An arginine projects from a helix of the target, a bacterial SnoaL-like domain-containing protein, with a glutamate one turn away and a strand running alongside. The binder facing this site is a nanobody.

Target sequence: MALTEQKFKTWLSAYGRAWEARDGTAFAKLFADNALYYWTPFAEPKKGPAEIAAAFLAASNGQREIDFGARVLYVQAQLGAAHWSCAFTRARTGRRVHLDGVLVVQFDDGGKALSLREWWHTDER

Starting nanobody: QVQLQESGGGLVQPGGSLRLSCAASGTSVSSYGMGWYRQAPGKERELVASIYSDGITKYAESVEGRFTISRDNVKNTLYLQMNSLKPEDTAMYYCRDKPYNSWGQGTQVTVSS

Predicted structure:
Amino acid sequence: MALTEQKFKTWLSAYGRAWEARDGTAFAKLFADNALYYWTPFAEPKKGPAEIAAAFLAASNGQREIDFGARVLYVQAQLGAAHWSCAFTRARTGRRVHLDGVLVVQFDDGGKALSLREWWHTDER
Amino acid sequence: QVQLQESGGGLVQPGGSLRLSCAASGTSVSSYGMGWYRQAPGKERELVASIYSDGITKYAESVEGRFTISRDNVKNTLYLQMNSLKPEDTAMYYCRDKPYNSWGQGTQVTVSS
Repeated sequence: MALTEQKFKTWLSAYGRAWEARDGTAFAKLFADNALYYWTPFAEPKKGPAEIAAAFLAASNGQREIDFGARVLYVQAQLGAAHWSCAFTRARTGRRVHLDGVLVVQFDDGGKALSLREWWHTDER
Repeated sequence: QVQLQESGGGLVQPGGSLRLSCAASGTSVSSYGMGWYRQAPGKERELVASIYSDGITKYAESVEGRFTISRDNVKNTLYLQMNSLKPEDTAMYYCRDKPYNSWGQGTQVTVSS
């Protein structure tokens, strides 16, 4: 079945809740067994739910007061694009970090991400 | 363009109630991930309540059990029902999609005896 805007909103909400809770198990459930997660365009992708969750936990470990938001930009066939932001306090320094970016997801028929690509900028105060 | 306009603030005694409204325009109403934020004088703006794009809600610990976020898709409006208000709830209140472009003027809530 083709992706709908509502299904993509549901996935984005689960993504945000998992990040806000720093919940690696919930985060892993978002991805297909053969998923590729391109954290940046410069590095090799993380491959599969276990590696993706491990990278997620490592990156989020020092984040507190996490506030994620997203809105759908585009849905066509099995592809969704969204504008997202995430703000958090870096536990080590107390500084507030703001991430602002775009993500593109290709889904399988079961609503799991097969491919996730991100582009984002940071602002830290 | 999504535009958001807050209203419903005012002066209320401790223990009182207010209902804030946020009228949205610019697109057909669909569920955005939205939040209510507040900023007291001299403090940083803080998230008070979120409603995710799938309708699930989350609250700051300081307001849980007292505040309720909701929306009316027919009126394209987000609400914050605030009960059992305390002086500590005094702040300018803002609604926002999550991500956001700019802050509006907000609506002032003042809890004072």

All structures and outcomes here are computed predictions, untested by experiment. Numbering is sequential along each chain and follows no antibody scheme.

Initially, binder Tyr52, Asp54, Ile56 and Lys58 of CDR2 gather around that helical pair, target Arg17 and Glu20. Along the strand, binder Tyr37 and Lys98 engage target Asp67, while binder Tyr32 and Pro99 rest against target Arg71.

## Round 1: positions 30 and 52

Relative to the starting baseline, p.Ser30Leu/p.Tyr52His is predicted to bind worse. Binder Ser30 only grazes target Lys9, whereas Tyr52 lies against target Arg17 and Glu20 and hydrogen-bonds to the latter. The shorter histidine may miss that bond, but no reliable pose emerges to show it.

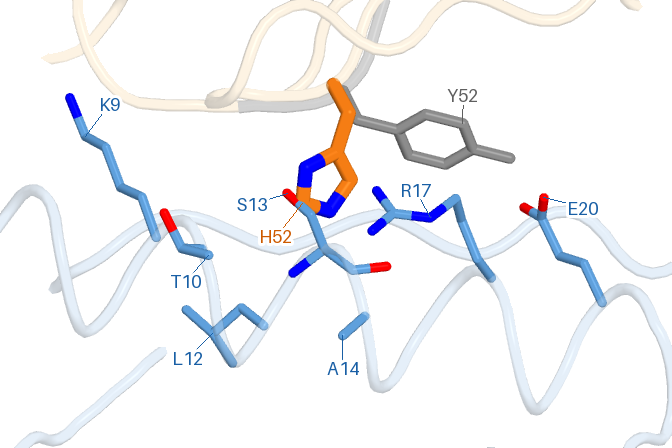
Binder p.Tyr52His overlaid on the earlier pose, with the old side chain gray, the new orange, and target residues including Arg17 and Glu20 blue. These views use one predicted model apiece and draw its polar contacts as dashes; the text goes by what most predictions agree on, which may be fewer bonds.

## Round 2: positions 30 and 99

Predicted affinity for p.Ser30Asp/p.Pro99Ala is improved, and both changes enter the baseline. Binder Asp30 still only brushes target Lys9. Ala99 trades proline's packing against target Gly69, Ala70, Arg71 and His83 for light contact with Ala70 and Arg71.

Meanwhile binder Tyr32 settles against target Leu12, Ser13 and Phe68, although Ser53 loosens from target Lys9 and Tyr52 stops packing against target Glu20. Removing the rigid proline may let the loops reseat, but neither change is tested alone.

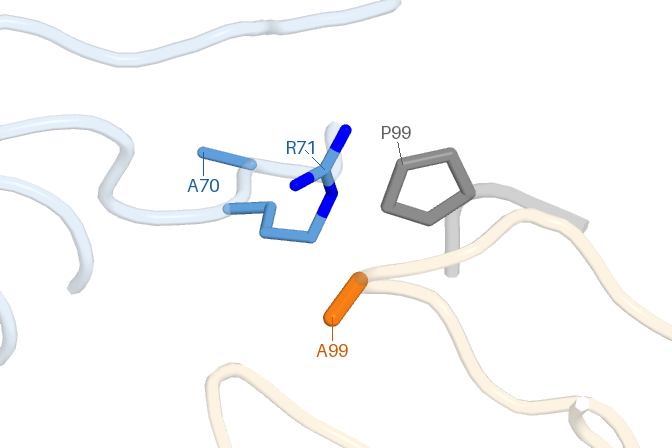
Binder p.Pro99Ala near target Ala70 and Arg71, with the old binder overlaid on the new pose.

## Round 3: positions 54 and 100

With p.Asp54Tyr/p.Tyr100Arg, the complex is expected to form far less readily. Binder Asp54 gives up its salt bridge to target Arg17, and a cation replaces the ring lying against target Arg71. Lost attraction and added repulsion are plausible causes, though the new arrangement is uncertain.

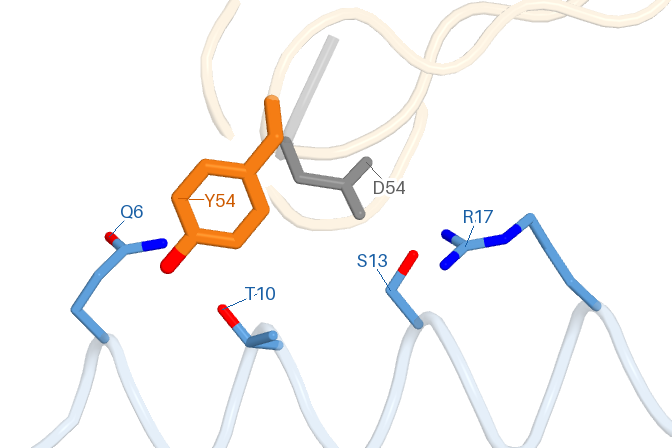
Binder p.Asp54Tyr overlaid on the earlier pose, near target Ser13 and Arg17.

## Round 4: positions 33 and 53

The p.Gly33Ala/p.Ser53Asp variant is predicted to bind about as well as the baseline, which stays. Binder position 33 makes no steady contact in either form. Asp53 turns serine's glancing approach to target Gln6 and Lys9 into a hydrogen bond with Gln6, without evident benefit.

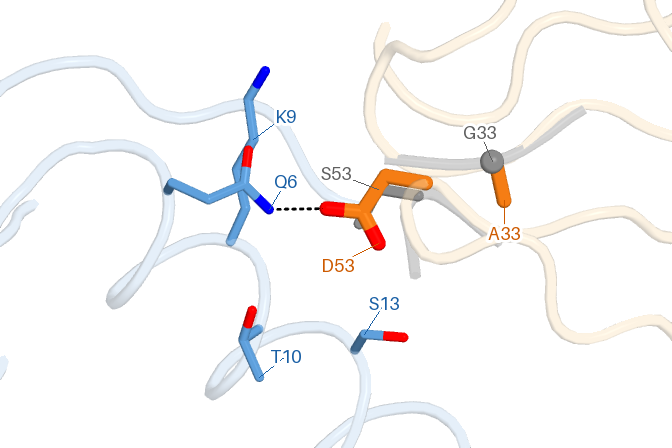
Binder p.Gly33Ala/p.Ser53Asp with target Gln6, Lys9, Thr10 and Ser13.

## Round 5: positions 54 and 99

Against the baseline, p.Asp54Ser/p.Ala99Leu is computed to bind far worse. No dependable pose is found. Serine lacks the charge that pairs binder Asp54 with target Arg17, while leucine adds bulk where Ala99 skims target Ala70 and Arg71. The parallel with round 3 points toward the lost salt bridge.

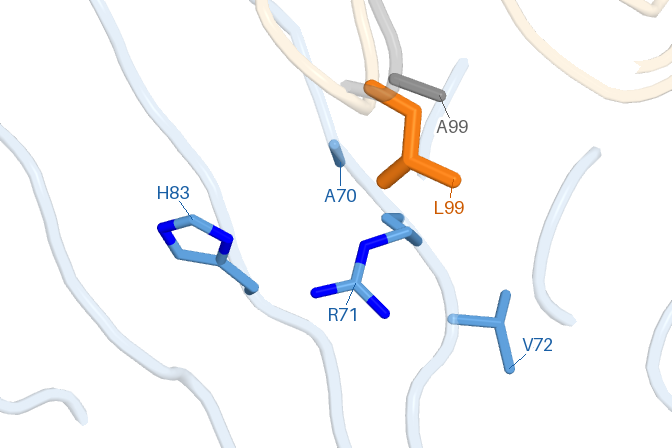
Binder p.Ala99Leu overlaid on the earlier pose, near target Ala70, Arg71 and His83.

## Round 6: positions 32 and 52

Modelled affinity for p.Tyr32His/p.Tyr52Asp is essentially unaltered, so the baseline stands. Binder His32 abandons tyrosine's broad packing across helix and strand, merely brushing target Lys9. Asp52 replaces packing against target Arg17 and a hydrogen bond to Glu20 with a salt bridge to Arg17. That pairing, and new hydrogen bonds from binder Lys58 and Lys98 to the target backbone at Ile66 and Phe68, may offset the losses.

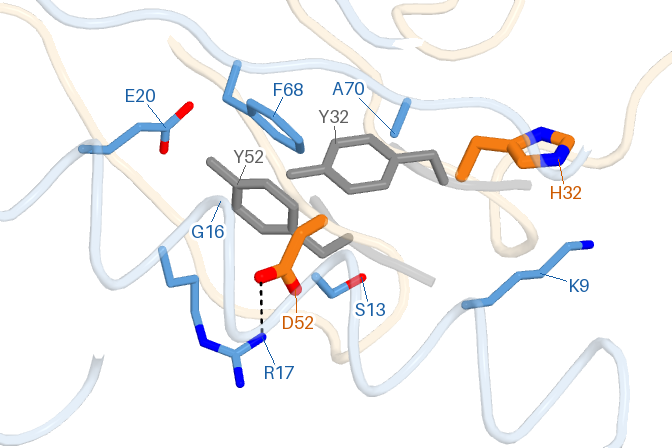
Binder p.Tyr32His/p.Tyr52Asp with target Lys9, Arg17, Glu20 and Phe68.

## Round 7: positions 52 and 58

If the binder undergoes p.Tyr52Asn/p.Lys58Met, its complex is predicted to form much less readily. Both original side chains engage target Glu20, Tyr52 through a hydrogen bond and Lys58 through a salt bridge. A short amide and an uncharged methionine probably leave that carboxylate poorly partnered, although the variant cannot be placed reliably.

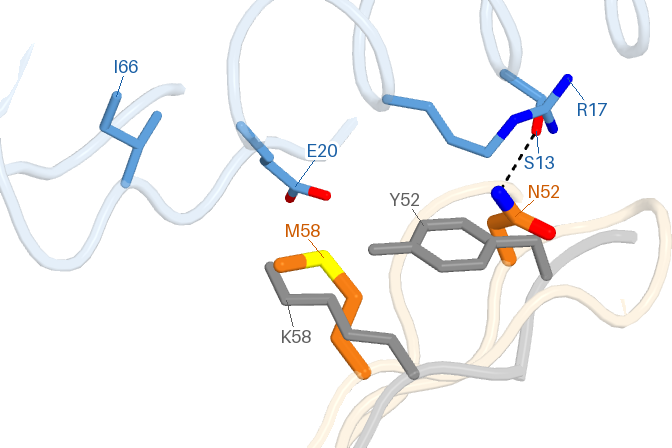
Binder p.Tyr52Asn/p.Lys58Met with target Arg17, Glu20 and Ile66.

## Round 8: positions 32 and 52

The p.Tyr32Glu/p.Tyr52Gln variant is expected to bind far less avidly than the baseline. Its pose is unresolved. As in round 6, the binder loses the rings covering target Leu12, Phe68 and Arg17. Here, however, glutamine offers no replacement salt bridge, and glutamate may be costly to bury against a partly nonpolar patch.

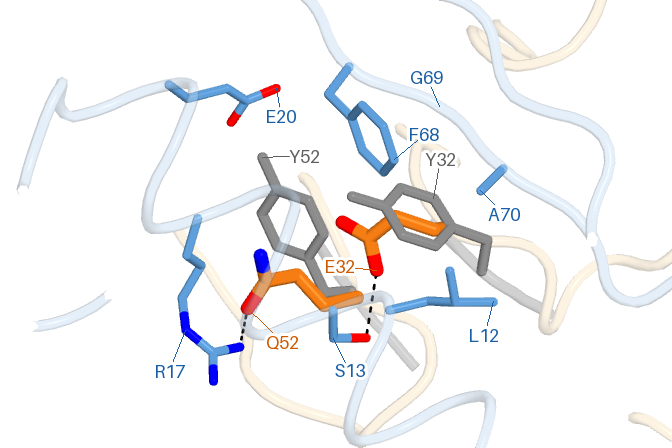
Binder p.Tyr32Glu/p.Tyr52Gln with target Leu12, Arg17, Glu20 and Phe68.

## Round 9: positions 30 and 100

Relative to the baseline, p.Asp30Phe/p.Tyr100Phe is predicted to bind worse. Binder position 30 still grazes target Lys9, and the ring at 100 still lies against target Arg71. A charge and a hydroxyl disappear, but the contacts do not explain the decline.

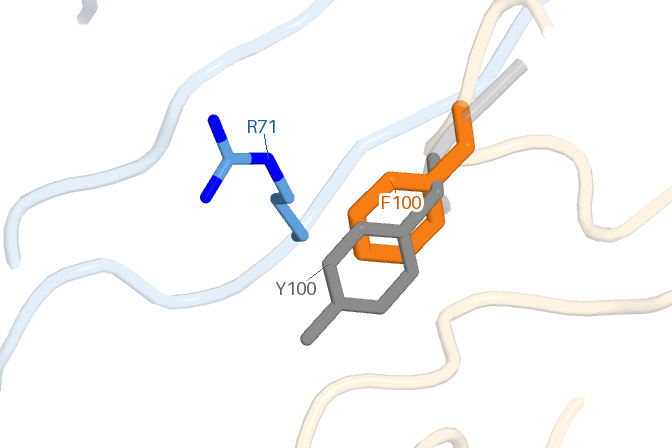
Binder p.Tyr100Phe beside target Arg71.

## Round 10: positions 52 and 99

Computed affinity for p.Tyr52Arg/p.Ala99Ile is severely compromised. No trustworthy pose results. Binder Arg52 would put a positive charge where tyrosine leans on target Arg17, inviting repulsion. Branched Ile99 may also fit poorly where alanine lightly meets target Ala70 and Arg71.

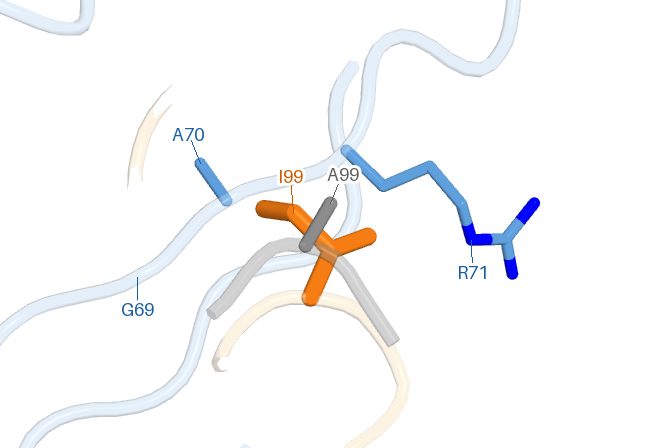
Binder p.Ala99Ile overlaid on the earlier pose, near target Gly69, Ala70 and Arg71.

## Round 11: positions 32 and 33

With p.Tyr32Gln/p.Gly33Ala, the complex is expected to form more readily, and this becomes the baseline. Binder Gln32 covers less of the strand than tyrosine but keeps the packing against target Leu12 and Ser13. It also hydrogen-bonds to the backbone of target Ala70 and, through its own backbone, to Ser13. The backbone of binder Asp30 gains a bond to target Lys9.

These polar links may secure CDR1. Binder Ala33 has no steady target contact, yet could help by shaping the loop.

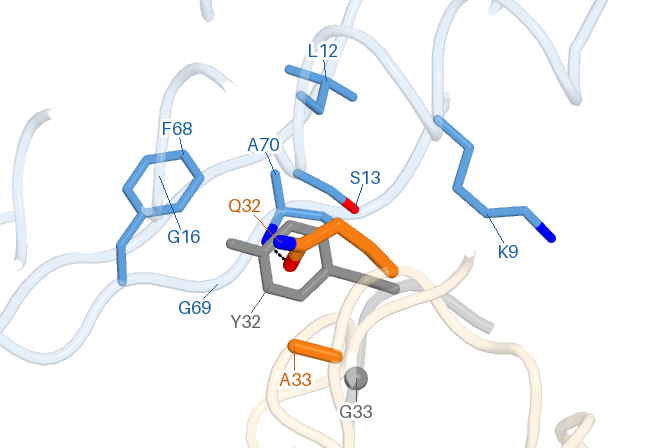
Binder p.Tyr32Gln/p.Gly33Ala with target Lys9, Leu12, Ser13 and Ala70.

## Round 12: positions 30 and 100

The p.Asp30Thr/p.Tyr100Phe variant is predicted to bind less avidly than the baseline. Binder Phe100 preserves the packing against target Arg71, but Thr30 loses the backbone bond to target Lys9, and Gln32 loses its bonds to target Ser13 and Ala70. Loosening CDR1 seems to outweigh extra strand packing by binder Lys98 and Ala99. Still, round 9 shares p.Tyr100Phe, so the missing hydroxyl may matter too.

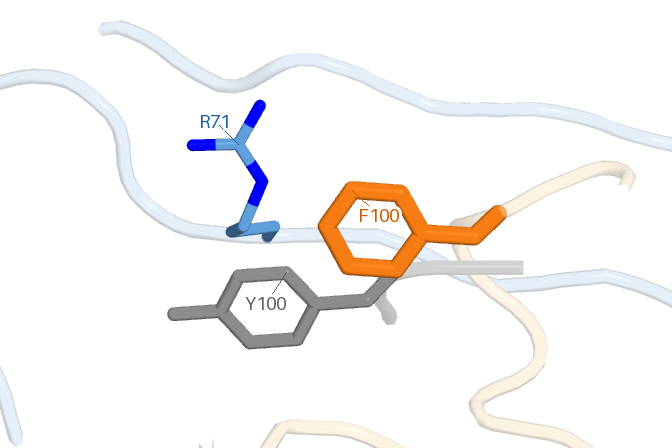
Binder p.Tyr100Phe with target Arg71.

## Round 13: positions 99 and 100

Against the baseline, p.Ala99Tyr/p.Tyr100Thr is computed to bind better, and both changes are kept. Previously both binder positions rest on target Arg71. Now the pose shifts, and Tyr99 spans target Leu12, Ser13, Phe68 and Ala70, while Thr100 makes only slight contact.

Binder Gln32 gives up target Leu12, and the CDR1 backbone bonds to target Lys9 and Ser13 disappear. In the binder framework, Glu44 hydrogen-bonds to target His98 and Leu47 meets target Asp67, although Glu61 nears the like-charged target Glu65. Aromatic packing and a wider footprint plausibly outweigh the costs.

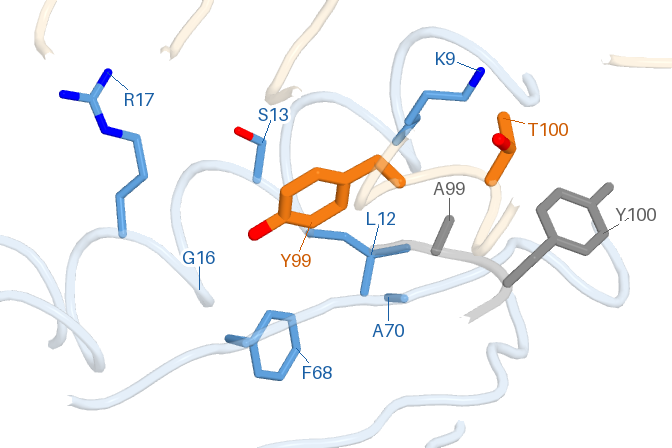
Binder p.Ala99Tyr/p.Tyr100Thr with target Leu12, Ser13, Phe68 and Ala70.

## Round 14: positions 52 and 96

Predicted affinity for p.Tyr52Glu/p.Arg96Ser is heavily compromised. The pose becomes uncertain. The binder loses both Tyr52's hold on the helix and its own Arg96's salt bridge to target Asp67. Aspartate at 52 is tolerated in round 6, so glutamate's greater length or the lost bridge is a likelier cause than negative charge alone.

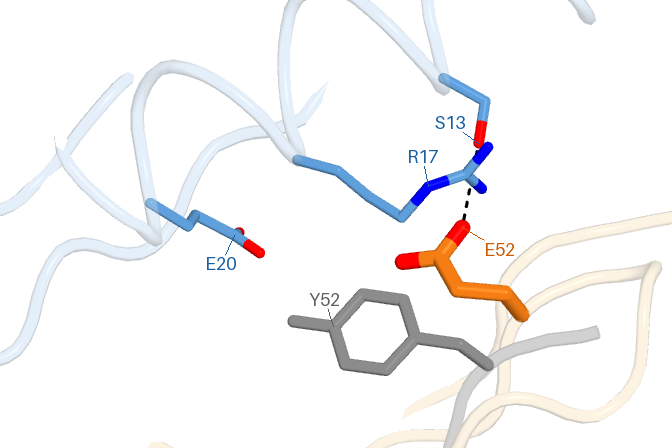
Binder p.Tyr52Glu with target Ser13, Arg17 and Glu20.

## Round 15: positions 56 and 98

If the binder undergoes p.Ile56Tyr/p.Lys98Asn, its complex is expected to form less readily. Binder Tyr56 meets target Arg17 more fully than isoleucine does. Asn98 lies against target Asp67 and bonds to the Phe68 backbone, but forfeits lysine's salt bridges to target Glu20 and Asp67 and its backbone bond to Ala70. The pose shifts, breaking binder Glu44's bond to target His98. The new contacts apparently cannot repay these losses.

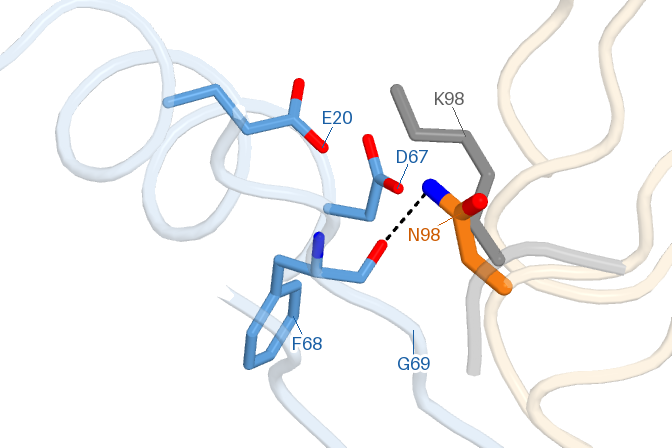
Binder p.Lys98Asn near target Glu20, Asp67 and Phe68, with the old binder overlaid on the new pose.

## Round 16: positions 52 and 54

The p.Tyr52Phe/p.Asp54Pro variant is predicted to bind much less avidly than the baseline. Phenylalanine lacks the hydroxyl that bonds to target Glu20, while proline removes the salt bridge to target Arg17 and may distort CDR2. No reliable pose emerges, and the effects cannot be separated.

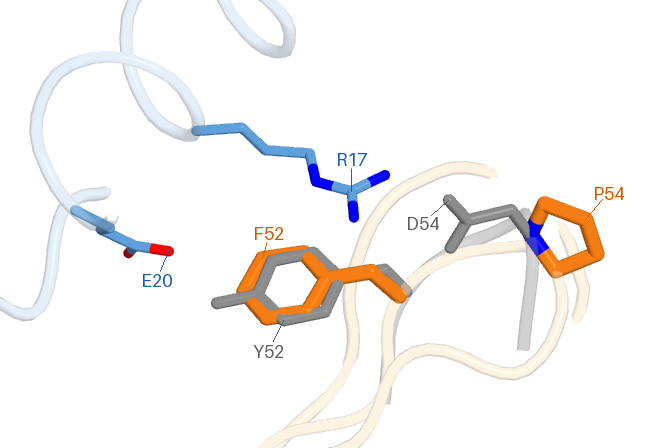
Binder p.Tyr52Phe/p.Asp54Pro overlaid on the earlier pose, near target Arg17 and Glu20.

## What the predictions favor

The best design comes from round 13. It carries p.Ser30Asp/p.Tyr32Gln/p.Gly33Ala/p.Pro99Tyr/p.Tyr100Thr and is predicted to bind far better than the start, with a confidently modelled interface.

Final nanobody: QVQLQESGGGLVQPGGSLRLSCAASGTSVDSQAMGWYRQAPGKERELVASIYSDGITKYAESVEGRFTISRDNVKNTLYLQMNSLKPEDTAMYYCRDKYTNSWGQGTQVTVSS

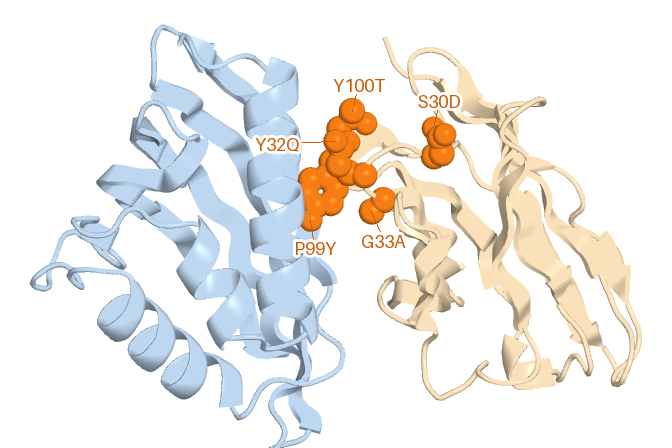
The whole final complex, with the target pale blue, the binder pale orange, and side chains differing from the start as orange spheres.

The predictions favor matched charges around a packed center. On the binder, acidic Asp54 pairs with target Arg17, while basic Lys58, Arg96 and Lys98 serve target Glu20 and Asp67. Binder Tyr52 supplies both a ring for target Arg17 and a hydroxyl for Glu20. Between helix and strand, the favored arrangement sets aromatic binder Tyr99 against target Leu12 and Phe68, with small Thr100 beside it and neutral, polar Gln32 against target Lys9 and Ser13. From the framework, Tyr37 hydrogen-bonds to target Asp67 and Glu44 pairs with target Arg125.

Because the changes come in pairs, lessons about single positions remain inferences. Every variant that replaces binder Asp54, Lys58, Arg96 or Lys98 is predicted to bind worse, as are those that replace Asp30. Replacing Tyr52 is tolerated only in the variant where aspartate pairs with target Arg17. The predictions therefore argue against stripping the site's charged residues of their partners, or setting new positive charges against its arginines.